# Fitting a nanobody around a tyrosine

A tyrosine on a helix of a bacterial DUF488 domain-containing protein touches all three binding loops (CDRs) of our starting nanobody.

Target sequence: MPIKTKRWVVPAEPDDGLRVLICRYRPRGVTKAKETWDVWMRDLAPSPELFDAFYGKGQTPITLDAYRERYMSEMQAQQEKIAELAARVDRGETVTLLCSKDCILEQVCHRTLLAELIEAARKR

Starting nanobody: QLQLVESGGGLVQAGGSMRLSCAASGTISGYFMGWHRQAPGKQRELVAKIAVTLTEYDDSVKGRFTISRDNTKNTVYLQMNSLKVEDTAVYYCAASDPRDGDLDYWGQGTQVTVSS

Here is the predicted structure of the unmutated complex.
Amino acid sequence: MPIKTKRWVVPAEPDDGLRVLICRYRPRGVTKAKETWDVWMRDLAPSPELFDAFYGKGQTPITLDAYRERYMSEMQAQQEKIAELAARVDRGETVTLLCSKDCILEQVCHRTLLAELIEAARKR
Amino acid sequence: QLQLVESGGGLVQAGGSMRLSCAASGTISGYFMGWHRQAPGKQRELVAKIAVTLTEYDDSVKGRFTISRDNTKNTVYLQMNSLKVEDTAVYYCAASDPRDGDLDYWGQGTQVTVSS
């Protein structure tokens, strides 16, 4: 698959290509020498406000559909980064999107939504 | 700083049931919550976790254990049914902040001993 998704703690594989960390915050306790990602694109993660809304921190949790809609809206500001990743994929490179170690795929799955956005931005 | 205190452990016969509780010092509604266990001489392993309403279980406990949370009481539960001797371990409650990805808070653990 040209676009892969993993949690960042899953060991790197030779066919991962460009490994892009899409966490809002850099993983703690990982020295620069031990980083397994090639680049950190924090703005491709949901905003802290959207995380709080979805997980119900200080408020009633929003629905998964509303979360997905708001994430897609937030990514409107990130079209340049998404286009850059799509161009890499168009040239035959693999891109691996790395999210949080505790991510439950379907419920906080911005890596899946982002993979769809990158695929949609491809020129083929 | 979230503090977690487990309770409800003890001695139980195989085939029995036990409920563990994890009381948090603050709001848990914004956290991934989970239970881990460590048997003597073994590595600590994930048992169950819950995010919002979604749950995930280790294959060894599926169908026997149920994780749940009560956000109004800031408490997480582990209902353990059909207990086996191999379930003997210290059980730890854990919380992870989804925003930070790396933040883990751990309880001190509660012993569960299953006798045959």

All structures and outcomes here are computed predictions, not measurements. Each candidate edits the baseline, the best nanobody so far. Numbering is sequential along each chain, with no antibody scheme.

## 1. Position 99

Q: In CDR3, Arg99 hydrogen-bonds to target Tyr25, touches Pro48 and Phe51, and salt-bridges Asp52 near the like-charged Lys57. What if we change arginine 99 to lysine?

A: The edit is predicted to strengthen binding and joins the baseline. Lysine trades the hydrogen bond for packing against target Tyr25 and keeps the other contacts. Its smaller charged tip may fit more easily.

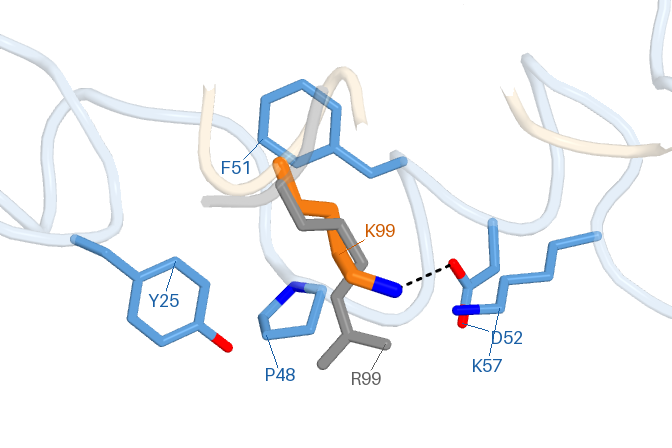
Arginine 99 (gray) to lysine (orange), with target Tyr25, Phe51 and Asp52 in blue. Here and below, any dashes link polar atoms that lie close in one sampled model; a bond that most other predictions lack is treated as absent in the text.

## 2. Position 30

Q: Gly30 in CDR1 shares a backbone hydrogen bond with target Tyr55, our opening tyrosine. How does glycine 30 to aspartate fare?

A: It is computed to be strongly unfavorable. No reliable binding arrangement emerges, so contacts cannot explain why.

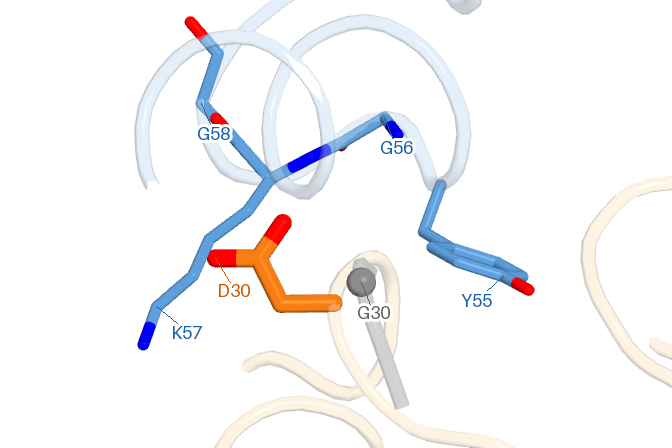
Glycine 30 to aspartate, overlaid on the baseline pose beside target Tyr55 and Lys57.

## 3. Positions 32 and 100

Q: CDR1's Phe32 touches target Tyr55, Asp102 and Cys103, while CDR3's Asp100 salt-bridges target Arg28. What about phenylalanine 32 to isoleucine with aspartate 100 to phenylalanine?

A: The pair is predicted to strengthen binding greatly, and both edits carry forward. Ile32 retains target Tyr55 and Asp102, and Phe100 meets target Tyr25. Better nonpolar packing may outweigh the lost salt bridge and nearby hydrogen bonds, though this candidate cannot apportion the credit.

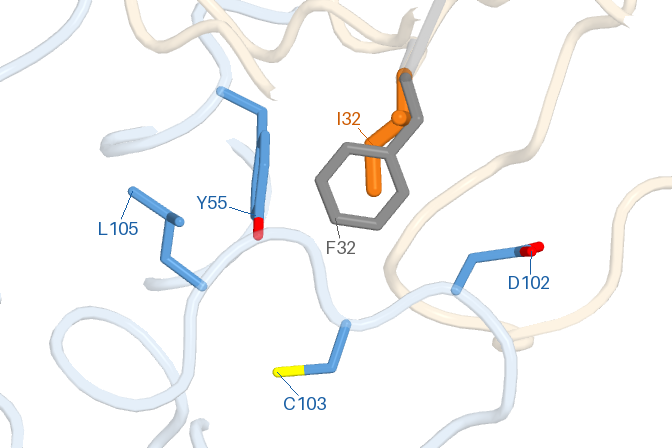
Phenylalanine 32 to isoleucine, with target Tyr55, Asp102 and Cys103.

## 4. Position 103

Q: Leu103 in CDR3 has no consistent target partner. What does leucine 103 to tryptophan do?

A: It is computed to be highly favorable and enters the baseline. Trp103 hydrogen-bonds to target Asp102 and rests against Cys103, while binder Ile32 gains target Cys103 and Ile104. The indole ring probably helps by supplying reach and a hydrogen-bond donor, which leucine lacks.

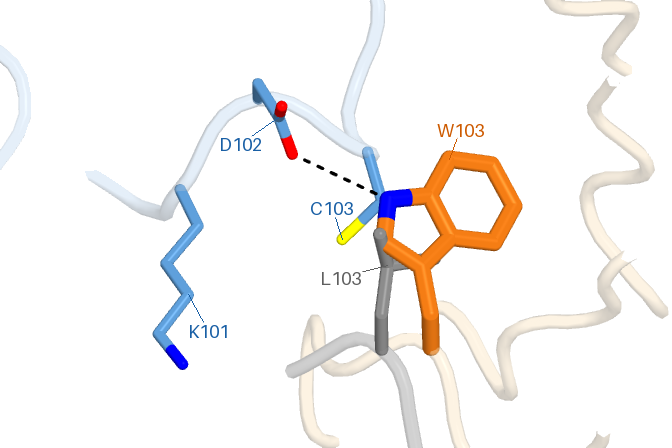
Leucine 103 to tryptophan, with target Lys101, Asp102 and Cys103.

## 5. Positions 98 and 99

Q: CDR3's Pro98 leans on target Tyr55, and Lys99 engages target Tyr25, Pro48, Phe51 and Asp52. What follows from proline 98 to methionine plus lysine 99 to tryptophan?

A: Binding is predicted to weaken sharply. Met98 adds target Phe51 and Trp99 adds target Arg24, but the Asp52 salt bridge disappears. Extra bulk or lost proline rigidity could be responsible.

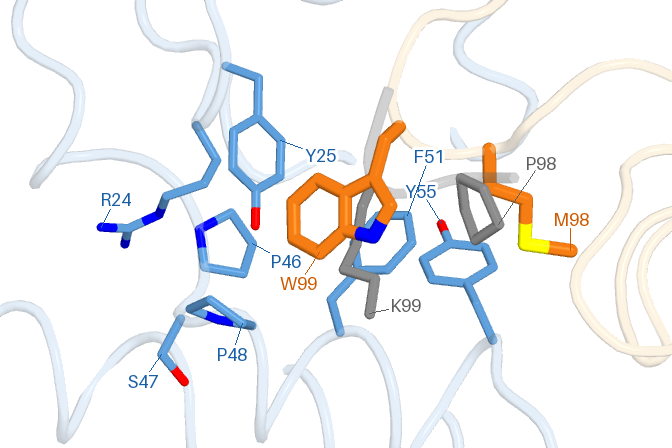
Proline 98 to methionine and lysine 99 to tryptophan, with target Arg24, Phe51 and Tyr55.

## 6. Positions 99 and 100

Q: Lys99 pairs with target Asp52, and Phe100 lies against target Tyr25 and Arg28. How about lysine 99 to asparagine with phenylalanine 100 to tyrosine?

A: Predicted binding is about the same, so the baseline stays. Asn99 touches only target Tyr25, while Tyr100 preserves the ring's contacts. The salt bridge appears dispensable, at least in this pairing.

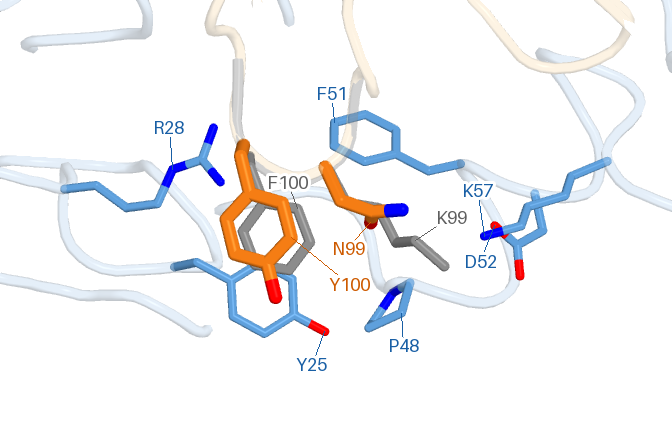
Lysine 99 to asparagine and phenylalanine 100 to tyrosine, with target Tyr25, Arg28 and Asp52.

## 7. Positions 30 and 103

Q: Gly30 bonds to the backbone of target Tyr55, and Trp103 engages target Asp102 and Cys103. What if we combine glycine 30 to isoleucine and tryptophan 103 to tyrosine?

A: Together they are computed to be very unfavorable. Ile30 touches target Lys57 but loses the backbone bond. Tyr103 still bonds to target Asp102 but leaves Cys103. Either loss might matter.

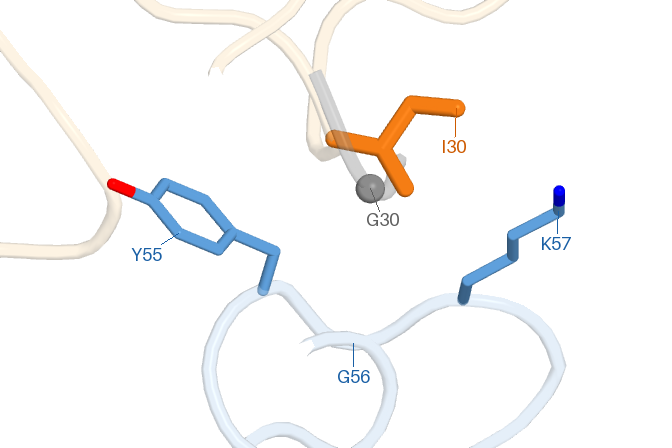
Glycine 30 to isoleucine, with target Tyr55, Gly56 and Lys57.

## 8. Position 101

Q: Gly101 in CDR3 only grazes target Lys101 and Cys103. What comes of glycine 101 to asparagine?

A: The computed effect is roughly neutral, and glycine stays. Asn101 reaches target Cys23 and Ser100 and bonds to the Tyr25 backbone. Binder Asp102 loses its salt bridge to target Arg28, perhaps offsetting those gains.

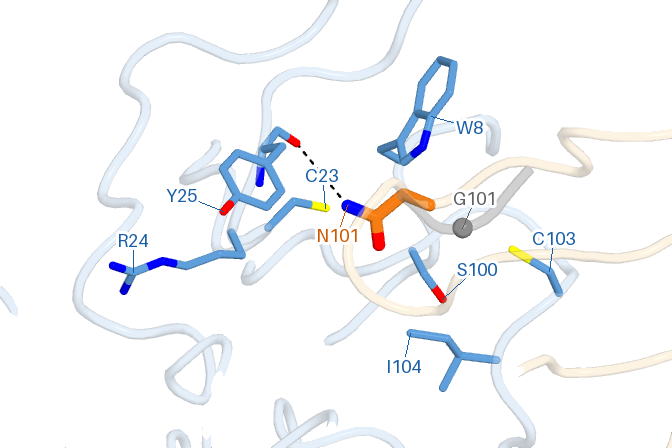
Glycine 101 to asparagine, with target Cys23, Tyr25 and Ser100.

## 9. Position 97

Q: CDR3's Asp97 just brushes target Lys57. How does aspartate 97 to tyrosine perform?

A: It is predicted to weaken binding severely. The nanobody cannot be placed reliably, leaving the cause unclear, but light contact evidently does not make a position free to change.

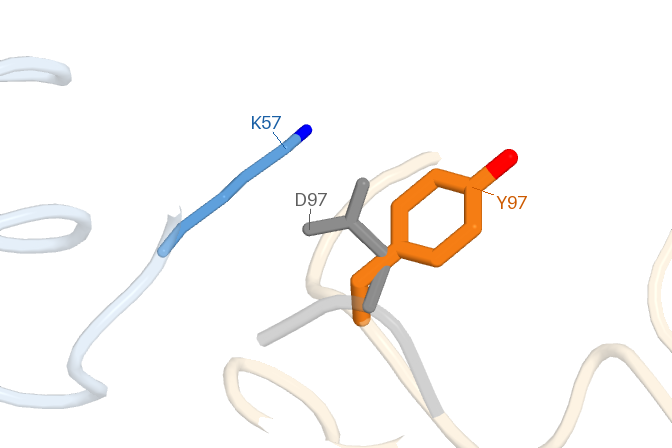
Aspartate 97 to tyrosine, overlaid on the baseline pose beside target Lys57.

## 10. Position 96

Q: Ser96 in CDR3 sits against target Cys103. What about serine 96 to threonine?

A: Predicted binding hardly changes, and serine remains. Threonine keeps the same contact, suggesting that its extra methyl group fits but adds little.

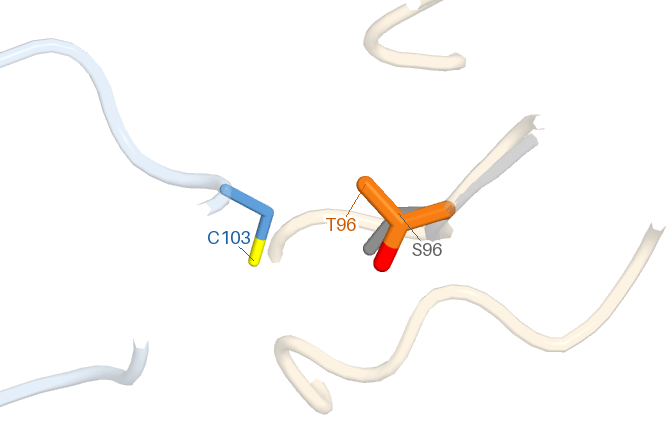
Serine 96 to threonine, with target Cys103.

## 11. Position 100

Q: Phe100 contacts target Tyr25 and Arg28. What happens with phenylalanine 100 to isoleucine?

A: This edit is computed to be unfavorable. Ile100 keeps target Tyr25 but loses Arg28. A flat aromatic face probably suits these neighbors better than a branched chain.

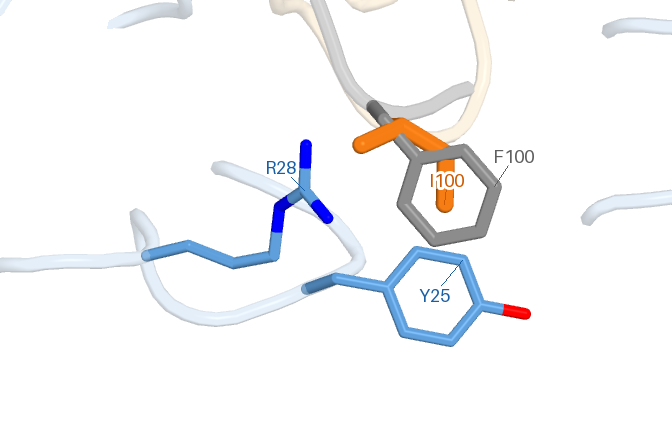
Phenylalanine 100 to isoleucine, with target Tyr25 and Arg28.

## 12. Positions 51 and 98

Q: CDR2's Ala51 touches target Tyr55 and Leu105, and binder Pro98 meets the same tyrosine. How do alanine 51 to isoleucine and proline 98 to glycine fare?

A: They are predicted to weaken binding greatly, and no trustworthy arrangement remains to inspect. Crowding at 51 or a looser CDR3 are possible causes.

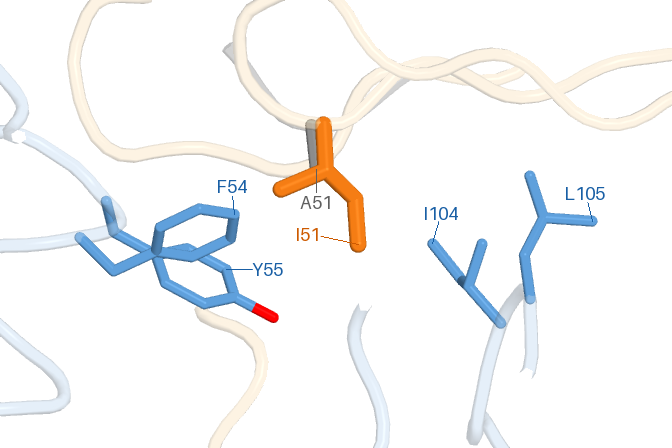
Alanine 51 to isoleucine, with target Phe54, Tyr55 and Leu105.

## 13. Position 104

Q: CDR3's Asp104 salt-bridges target Arg28. What does aspartate 104 to arginine do?

A: The charge reversal is computed to be unfavorable. Arg104 still touches target Arg28, but repulsion likely replaces attraction.

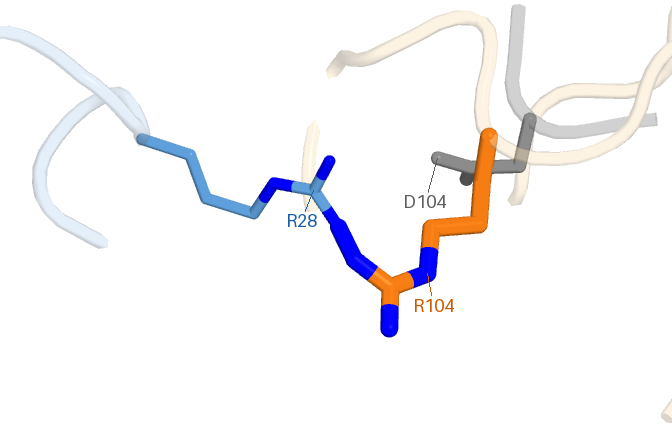
Aspartate 104 to arginine, with target Arg28.

## 14. Position 32

Q: Ile32 sits among target Tyr55, Cys103 and Ile104. What if we return isoleucine 32 to phenylalanine?

A: Predicted binding weakens sharply. The ring keeps target Tyr55 and Ile104 but exchanges Cys103 for Asp102. This isolates an edit from candidate 3: isoleucine matters in this baseline, perhaps because its smaller shape fits better.

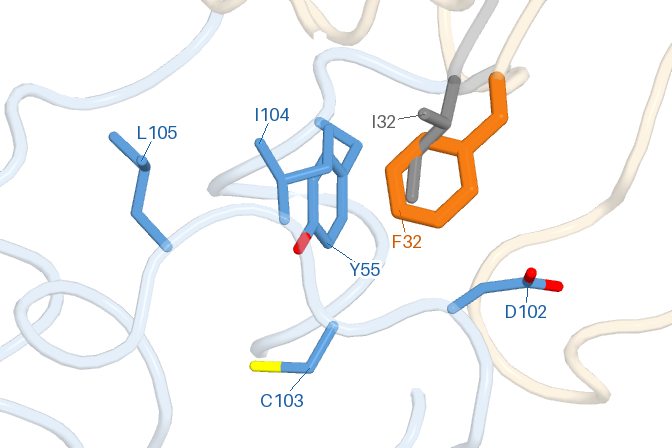
Isoleucine 32 to phenylalanine, with target Tyr55, Asp102, Cys103 and Ile104.

## 15. Position 30

Q: Gly30 meets target Tyr55 backbone to backbone. What follows from glycine 30 to phenylalanine?

A: Computed binding is essentially level, so the baseline stands. Phe30 lies against target Tyr55 and Lys57, possibly compensating for the lost hydrogen bond. Size alone therefore seems not to explain candidates 2 and 7.

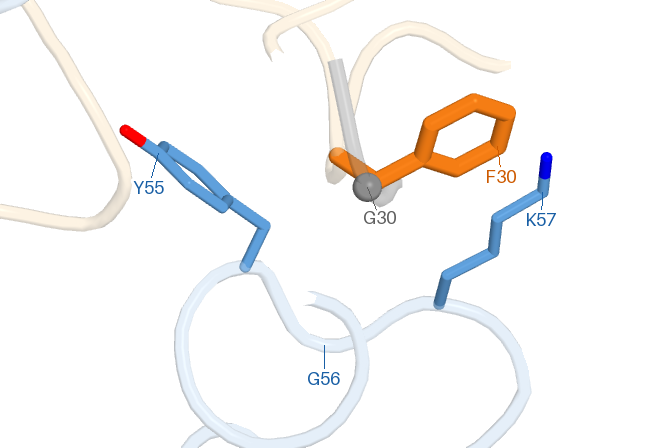
Glycine 30 to phenylalanine, with target Tyr55, Gly56 and Lys57.

## 16. Positions 56 and 99

Q: CDR2's Glu56 touches target Leu105 and hydrogen-bonds to Glu106 and Gln107, while binder Lys99 pairs with target Asp52. What about glutamate 56 to tryptophan with lysine 99 to leucine?

A: The combination is computed to be strongly unfavorable. Trp56 touches only target Ile104, and Leu99 retains packing without the salt bridge. Since candidate 6 tolerates losing that bridge, Glu56's lost hydrogen bonds are a plausible cause, though neither edit is isolated.

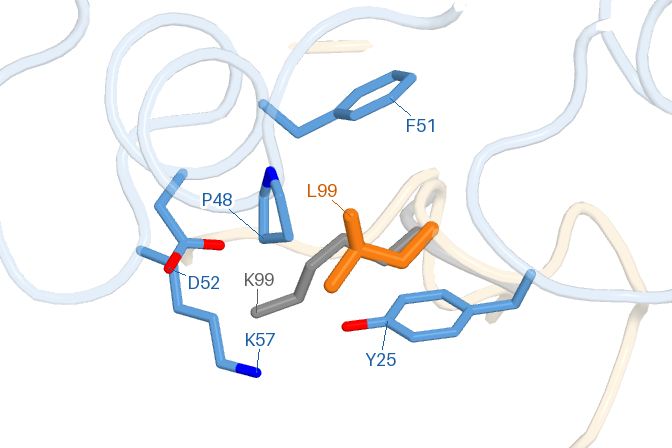
Lysine 99 to leucine, with target Tyr25, Phe51 and Asp52.

## What this target wants

The best design overall is candidate 4, carrying Ile32, Lys99, Phe100 and Trp103.

Final nanobody: QLQLVESGGGLVQAGGSMRLSCAASGTISGYIMGWHRQAPGKQRELVAKIAVTLTEYDDSVKGRFTISRDNTKNTVYLQMNSLKVEDTAVYYCAASDPKFGDWDYWGQGTQVTVSS

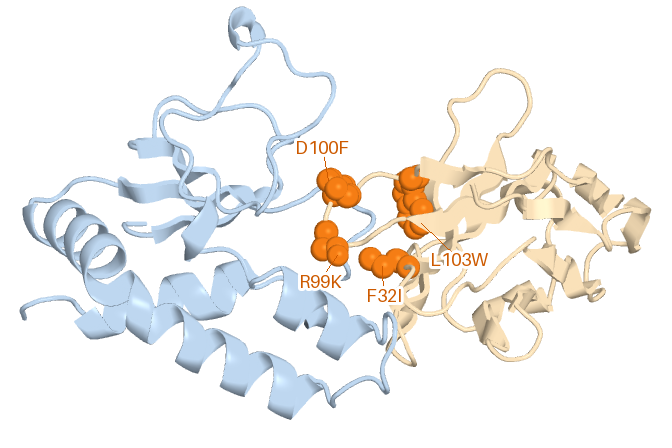
The final complex, with the target pale blue, the binder pale orange and side chains differing from the start as orange spheres.

Around target Tyr55, the predictions favor compact nonpolar side chains, most clearly isoleucine at binder position 32. Binder Ala51 and Pro98 also line this patch, while Glu56 hydrogen-bonds nearby, though evidence for keeping them comes only from paired edits.

In CDR3, the predictions favor tryptophan at 103 against target Asp102 and Cys103, an aromatic ring at 100 beside target Tyr25 and Arg28, and aspartate at 104 facing that arginine. Lysine is preferred over arginine at 99.

On the binder, they argue against aspartate at 30, phenylalanine at 32, tyrosine at 97, isoleucine at 100 and arginine at 104. Large hydrophobic residues at 99 also look risky, although they appear only alongside other edits.